# A nanobody against a fungal F-box protein

A cysteine in a loop, between a helix and a glycine, marks the site where a nanobody meets its target, an F-box domain-containing protein from Sordariomycetes.

Target sequence: MASPRCFFLDLPCEIRLDIYALLLLLHTPLDKVSPSSPQIRLHPAILSVNRQIHAEGMPILYGNNTFLAHAKLLASFPRLRPWYPPVRERSVLPRIRRFHIRLRLDCDLAFDAAAATAAFCGVDELVVEVWQAAFQSADHGALRVFEGVRDVKTVRVYGSITGFEDYVGWLEGVMRCDGEIEDGKDAGPVGTMPS

Starting nanobody: QVQLVESGGGLVQAGGSLRLSCAASRRIFRRFAVAWFRQAPGKEREFVAKINWIDGDITYGDSVKGRFTISRDNAEYLVYLQMDSLKPEDTAVYYCAAVYARFDSDDAEDYRYWGQGTQVTVSS

Structure prediction before any mutation:
């Protein structure tokens, strides 16, 4: 018996990576998605073709897409789209490097600062979308759970932030810092802390 | 900068015990997982044990399970590796390593920060 030659593997690596991006990346931001909108379909079946294709494609599917973090379980129950099943595989979860979380400011969060720190330190992207149902007086208090998060390459906090934009700017800066340098000192961004 | 310093290595007779220490900065207490790896001459680096500082989860390598115990001292910012029932096969340089808790792992290549290593020699 003869094994068929795989012409895909004869392509230069960069061309293969471009093809994986076409098959495995979703480009519509999570705040713009709808199940009724036309979308480029994921084609994850390519990951089952052989070991080399699996190894090359897995970082693109899990590392380059932004996943919706769970409101309580954070990075342990992420979804690529709200209507997709969550990722539960233990060996896959650490490959996910880009997160979007939606928070309601005017109620208690289902997680604490330790959980946020454990979930998001060192990720490539953290997007925090905030909203409030009651028109009034939510302050930045709920966002304090992110104050221990560090070394995030791309950070954005947006939404219902009127009245504490300076705090948000400070928080975004702190989360981008690569960490503390000296004993007990805050090595965060130089002083734009709201007064 | 995260800094890791190992200590407690030395020469011990087979069946004996040693306790290794890894001194870690306060930042590791808040954000990291800490692991011990070892490397014997001519061998690849082997996972020994890890502790996730945030939630305290502990994992051991199969070759040391039941004989070694990893623990921490939150007040002194230390991680310990208590090594009991030592065998000549445990002879190696032992390394302390750290990575953000999100990415803790049994694979040495996933770890961002490394100590210099401490030699453990178990004589027969």
């Amino acid at each position: 018996m003869a094994s068929p030659r795989c012409f895909f593997l004869d392509l230069p690596c960069e061309i293969r990576l471009d093809i994986y991006a076409l098959l495995l990346l979703l480009h519509t931001p999570l705040d713009k998605v709808s199940p009724s909108s036309p979308q480029i379909r994921l084609h994850p079946a390519i990951l089952s073709v052989n070991r080399q294709i699996h190894a090359e494609g897995m970082p693109i599917l899990y590392g380059n897409n932004t996943f919706l973090a769970h409101a309580k379980l954070l990075a342990s129950f992420p979804r690529l789209r709200p209507w997709y099943p969550p990722v539960r595989e233990r060996s896959v979860l650490p490959r996910i490097r880009r997160f979007h979380i939606r928070l309601r400011l005017d109620c208690d969060l289902a997680f604490d600062a330790a959980a946020a720190t454990a979930a998001f330190c060192g990720v490539d992207e953290l997007v925090v979308e905030v909203w409030q149902a009651a028109f009034q007086s939510a302050d930045h208090g709920a966002l304090r759970v992110f104050e221990g998060v560090r070394d995030v390459k791309t950070v954005r906090v947006y939404g219902s932030i009127t009245g504490f934009e300076d705090y948000v700017g400070w928080l975004e800066g702190v989360m981008r810092c690569d960490g503390e340098i000296e004993d007990g000192k805050d090595a965060g961004p130089v002083g734009t802390m709201p007064s | 900068q995260v800094q890791l310093v190992e200590s407690g290595g030395g020469l011990v007779q087979a069946g004996g015990s040693l306790r290794l220490s890894c001194a870690a900065s306060r930042r590791i207490f808040r954000r990291f997982a800490v692991a011990w790896f070892r490397q014997a001459p001519g061998k690849e680096r082997e996972f020994v044990a890890k502790i996730n500082w945030i939630d305290g989860d502990i994992t051991y390598g199969d070759s040391v399970k039941g004989r070694f115990t990893i623990s921490r001292d939150n007040a002194e910012y230390l991680v310990y590796l208590q090594m009991d029932s030592l065998k000549p096969e445990d002879t190696a340089v032992y390394y302390c390593a750290a990575v953000y808790a999100r990415f803790d792992s049994d694979d040495a290549e996933d770890y961002r920060y490394w100590g210099q290593g401490t030699q453990v020699t178990v004589s027969s």

All structures here are computed, as is every verdict on whether binding rises, falls or holds steady. Numbering runs sequentially along each chain, with no antibody scheme.

At the start, that cysteine, C121, touches the nanobody's R31 and Y100, in binding loops CDR1 and CDR3. In CDR2, I54 rests on the target's adjoining helix. Each nanobody mutant is compared with its parent, the best design so far.

## CDR3 and CDR1

What does F to W at position 103 do?

Predicted binding is improved, and this mutant becomes the parent. In CDR3, phenylalanine lies against the target's R97, G122 and V123. Tryptophan keeps those contacts, reaches target P94 and hydrogen-bonds to its backbone, probably through the ring NH that phenylalanine lacks. Elsewhere, nanobody I28 meets target D178, R102 gains a backbone hydrogen bond with target A118, and R112 loses its salt bridge to target D151.

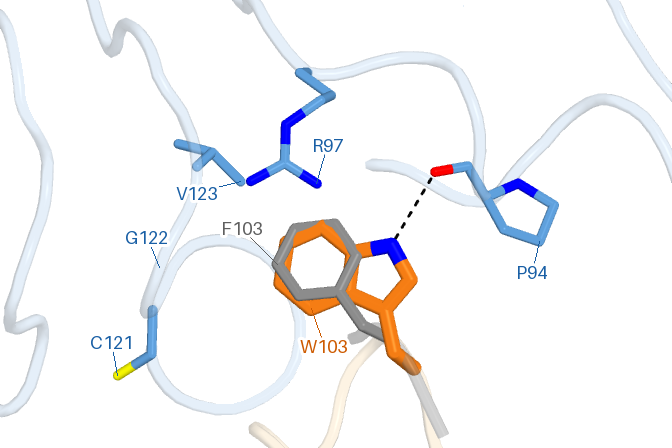
F to W at position 103, with the old side chain gray, the new one orange and target residues, including P94, R97 and V123, blue. Throughout, dashed lines are the polar contacts of just the one model drawn; the description keeps to bonds found in a majority of the models.

What about R to H at position 26, R to S at 31 and R to L at 102?

This is a far poorer predicted binder, with no reliable placement on the target. The parent's R26 only grazes the surface, but R31 hydrogen-bonds to the backbone of target G148, and R102 to that of target L93 and I96. Serine may be too short, and leucine's side chain cannot donate hydrogen bonds, though neither effect is isolated.

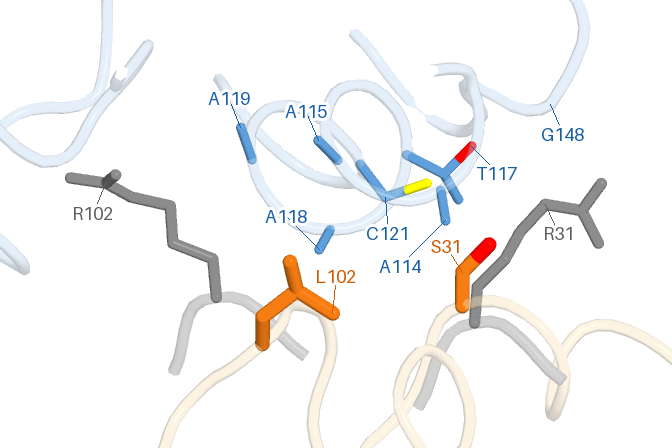
R to L at position 102 and R to S at 31, overlaid on the parent's pose near target A118, C121 and G148.

How do R to T at position 26, A to I at 33 and D to S at 55 fare?

They are predicted to boost binding, and all are carried forward. T26 brushes the target's G179 and E180, much as arginine does, while positions 33 in CDR1 and 55 in CDR2 make no lasting contact before or after. The contacts do not explain the gain.

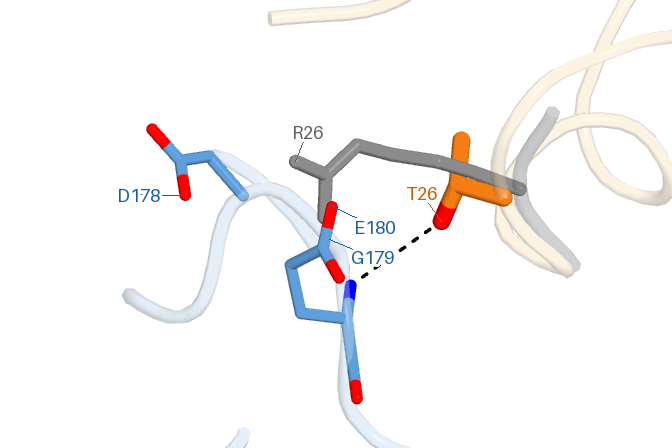
R to T at position 26, beside target D178, G179 and E180.

What follows from I to T at position 28, Y to N at 100 and W to L at 103?

Predicted binding is sharply reduced, and the arrangement of the complex becomes uncertain. The parent's I28 leans on target R150, D178 and G179, while Y100 covers target C121 and G122 and hydrogen-bonds to D151. Losing the rings at both 100 and 103 plausibly removes too much packing surface, although the more polar T28 may contribute.

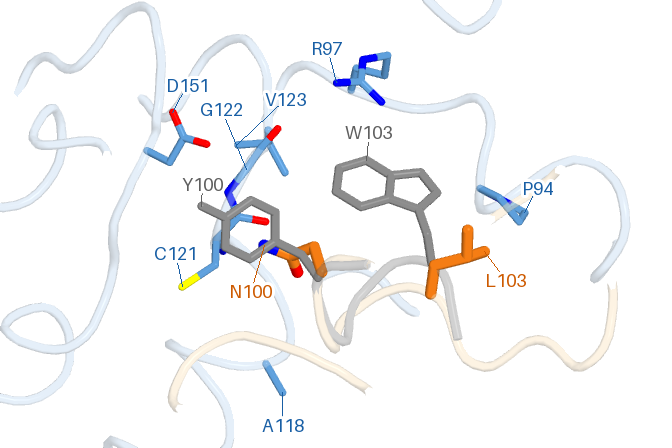
W to L at position 103 and Y to N at 100, overlaid on the parent's pose near target P94, C121 and D151.

And R to L at position 27, R to H at 102 and W to F at 103?

Predicted binding is essentially unchanged, so the parent stays. Histidine, which also has nitrogen donors, keeps arginine's hydrogen bonds to the backbone of target L93 and I96 and its contact with F99, though not with A119. F103 loses hold of target P94, and position 27 shifts from target E182 to E180 and D183. Nanobody R31 gains contact with target T117 but loses a salt bridge to D183. Gains and losses may be cancelling.

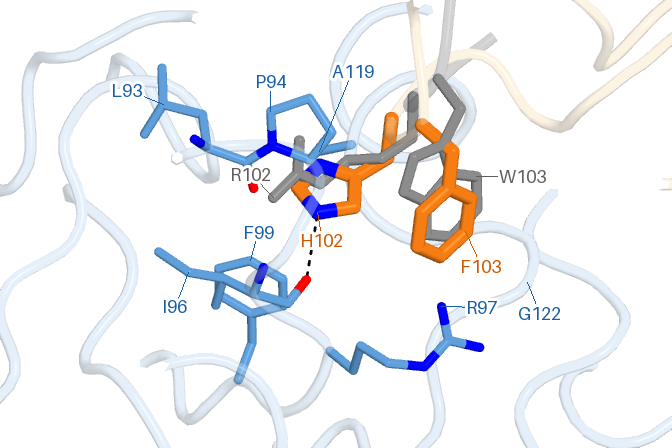
R to H at position 102 and W to F at 103, with target L93, P94, I96 and F99.

## Around CDR1 and CDR2

What comes of R to N at position 30, W to L at 53 and I to T at 58?

The mutant is a better predicted binder and takes over as parent. None of these positions touches the target steadily, with either the old or the new side chain. Nearby, nanobody R27 gains a backbone hydrogen bond with target G179, and R31 loses its salt bridge to target D183. An indirect effect on loop shape is possible, but no single mutation can be credited.

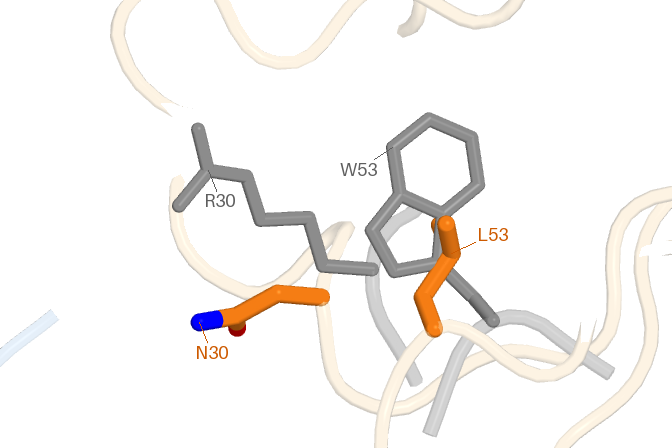
R to N at position 30 and W to L at 53, with no target residue close enough to draw.

## Position 102 in CDR3

What happens with R to Y at position 102 alone?

It is predicted to diminish binding severely, leaving no dependable pose. Arginine fits against the target's A75, F99 and A119 while hydrogen-bonding to the backbone of L93 and I96. Since histidine can make those bonds too, neither a ring nor the loss of arginine seems to be the problem in itself. More likely, tyrosine's larger ring and lone hydroxyl cannot match the geometry.

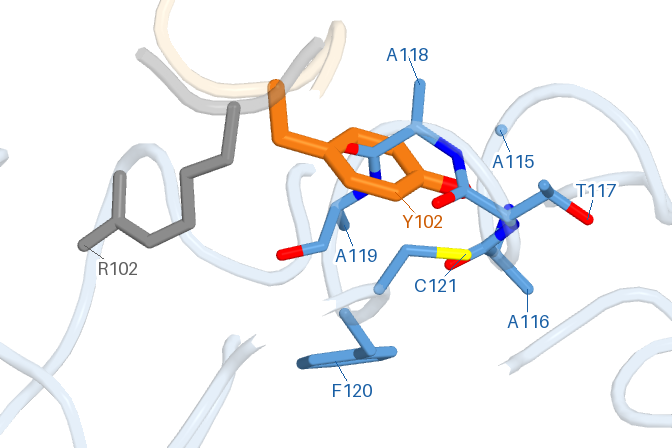
R to Y at position 102, overlaid on the parent's pose near target A118, A119 and F120.

What if R to Y at position 102 comes with R to G at 31 and I to M at 54?

Predicted binding is greatly reduced, and no convincing complex emerges. Glycine removes the side chain that lies against target C121 and R150, and flexible methionine replaces a branched residue resting on target A114, T117 and A118. Y102 is so damaging alone that their effects cannot be read.

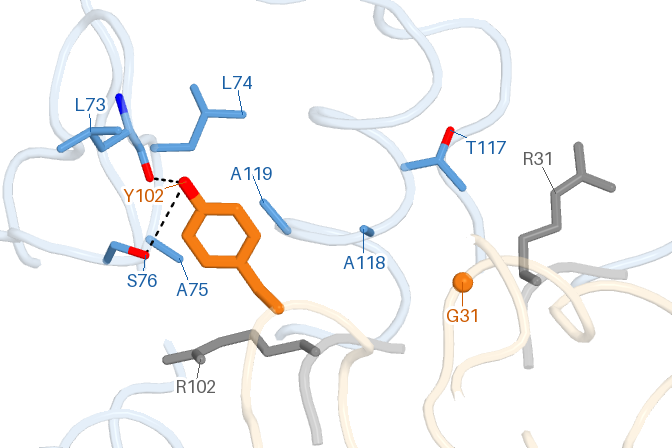
R to Y at position 102 and R to G at 31, with target A75, T117, A118 and A119.

## Where CDR1 and CDR2 meet the target

What is the effect of T to I at position 26, R to L at 31 and I to F at 54?

The result is a much poorer predicted binder whose position is unresolved. The parent's T26 and R31 hydrogen-bond to the target backbone at G179 and G148 respectively, which hydrocarbon side chains cannot do. Phenylalanine may also crowd the target helix.

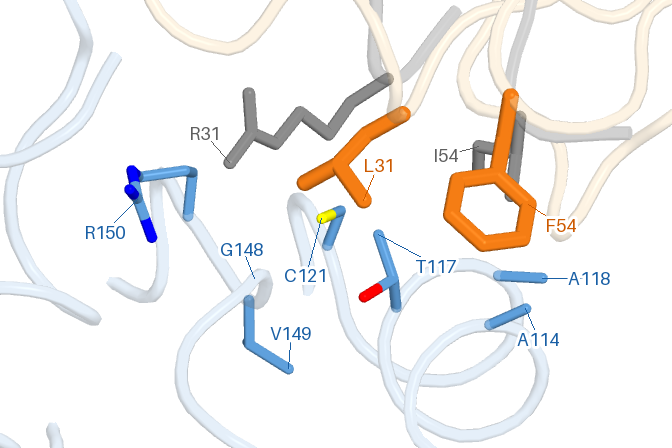
R to L at position 31 and I to F at 54, overlaid on the parent's pose near target T117, C121 and G148.

How about T to D at position 26, R to F at 27 and I to K at 54?

Predicted binding drops steeply, with no trustworthy pose to inspect. The parent's T26 and R27 both bond to target G179, and R27 also touches target I181. Aspartate may be repelled by the target's neighbouring D178 and E180, while lysine brings a charge to a largely nonpolar patch of helix.

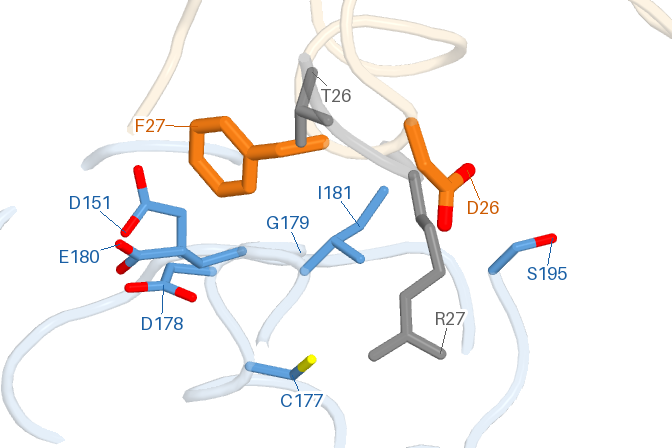
R to F at position 27 and T to D at 26, overlaid on the parent's pose near target D178, G179, E180 and I181.

Where do T to V at position 26, I to F at 54 and Y to K at 100 lead?

They are predicted to diminish binding greatly, and the nanobody cannot be placed with confidence. Valine has threonine's shape without its hydroxyl, and phenylalanine adds bulk against the target helix. Lysine could in principle pair with target D151, but it gives up the ring covering C121 and G122. Any of these may be responsible.

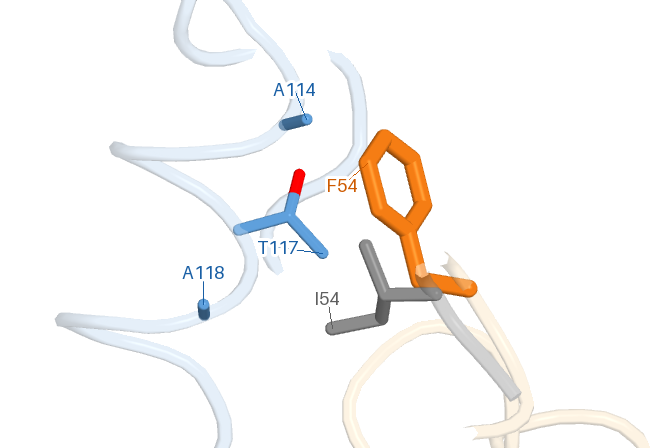
I to F at position 54, overlaid on the parent's pose near target A114, T117 and A118.

What does R to P at position 31 do by itself?

Predicted binding is heavily reduced, and no clear pose remains. Although R31 sits near the like charge of target R150, it lies against that residue and C121 and bonds to the backbone of G148. Proline has neither the reach nor a donor. It may also distort CDR1, so the loss need not reflect side-chain contacts alone.

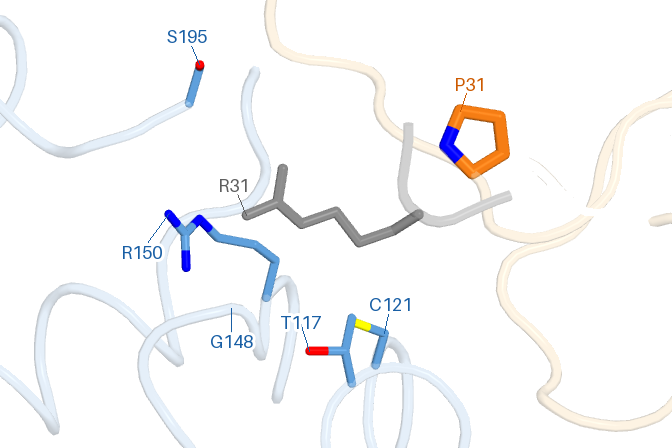
R to P at position 31, overlaid on the parent's pose near target C121, G148 and R150.

## CDR3 and its neighbours

What results from I to A at position 33, S to N at 55 and R to L at 102?

This mutant is a far poorer predicted binder, without a credible pose. The parent's positions 33 and 55 have no steady hold on the target, so suspicion falls on L102, whose side chain cannot bond to target L93 and I96. Indirect effects from the other mutations remain possible.

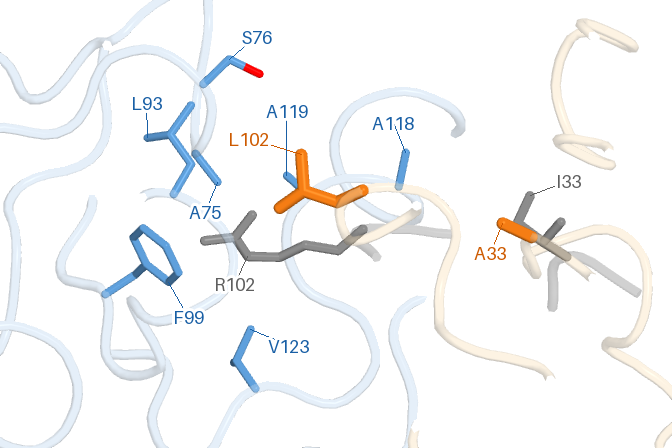
R to L at position 102 and I to A at 33, with target A75, L93, F99 and A119.

And I to G at position 54, Y to D at 100 and R to M at 102?

Predicted binding is much reduced, and the new contacts cannot be assigned. Glycine leaves no side chain on the target helix, aspartate puts a negative charge near target D151, and methionine offers much of arginine's length without its donors. Each is a plausible cost.

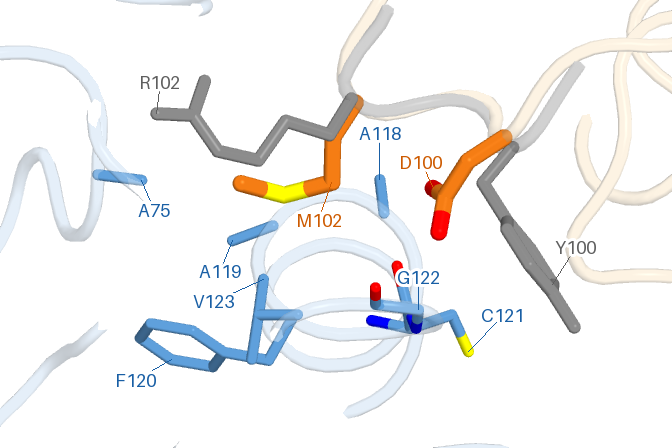
R to M at position 102 and Y to D at 100, overlaid on the parent's pose near target A75, A119 and C121.

How does W to F at position 103 fare on its own?

It is predicted to diminish binding, so tryptophan stays. Phenylalanine still touches the target's P94, R97 and G122, but loses V123 and the hydrogen bond to P94. Nanobody I28 also loses target D178, while R31 gains packing against target T117 and G148. The result suggests that H102 or L27 offsets this cost in the earlier mutant that combines them with F103.

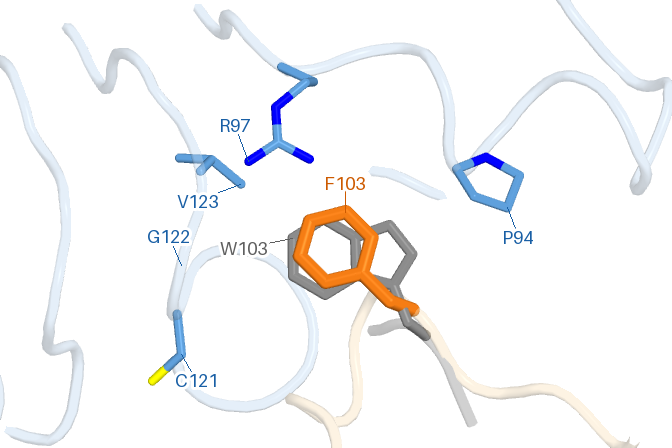
W to F at position 103, with target P94, R97, G122 and V123.

## The whole interface

The best design, a far better predicted binder than the start, combines T26, N30, I33, L53, S55, T58 and W103. Its interface is modelled with confidence.

Final nanobody: QVQLVESGGGLVQAGGSLRLSCAASTRIFNRFIVAWFRQAPGKEREFVAKINLISGDTTYGDSVKGRFTISRDNAEYLVYLQMDSLKPEDTAVYYCAAVYARWDSDDAEDYRYWGQGTQVTVSS

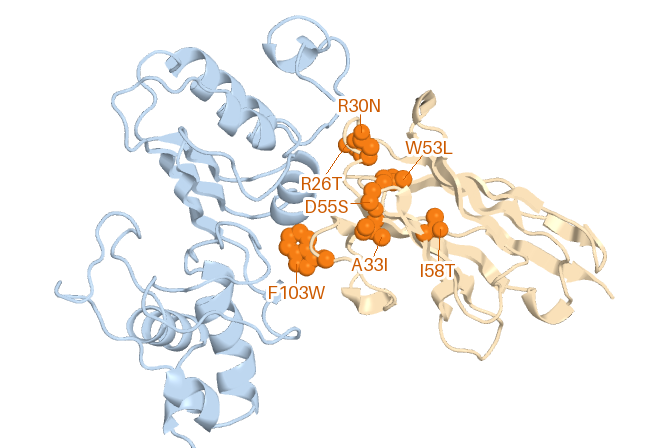
The final complex, with the target pale blue, the nanobody pale orange and side chains that differ from the start as orange spheres.

The predictions favor a binder that hydrogen-bonds to this target's exposed backbone and packs closely around those bonds. The clearest evidence is in CDR3. Position 103 prefers tryptophan, bonded to target P94, over phenylalanine. Position 102 suits a nitrogen donor aimed at target L93 and I96: arginine, or possibly histidine. In CDR1, R31 reaches target G148 and is strongly favored over proline.

With less certainty, since they change only in combination, the predictions favor keeping a hydroxyl at 26, isoleucines at 28 and 54, and tyrosine at 100 over the target's cysteine. Positions without steady contact are also worth varying. The models argue against tyrosine at 102 and proline at 31 and, more tentatively, against nonpolar residues at 102, short or nonpolar ones at 31, and aromatic or charged ones at 54.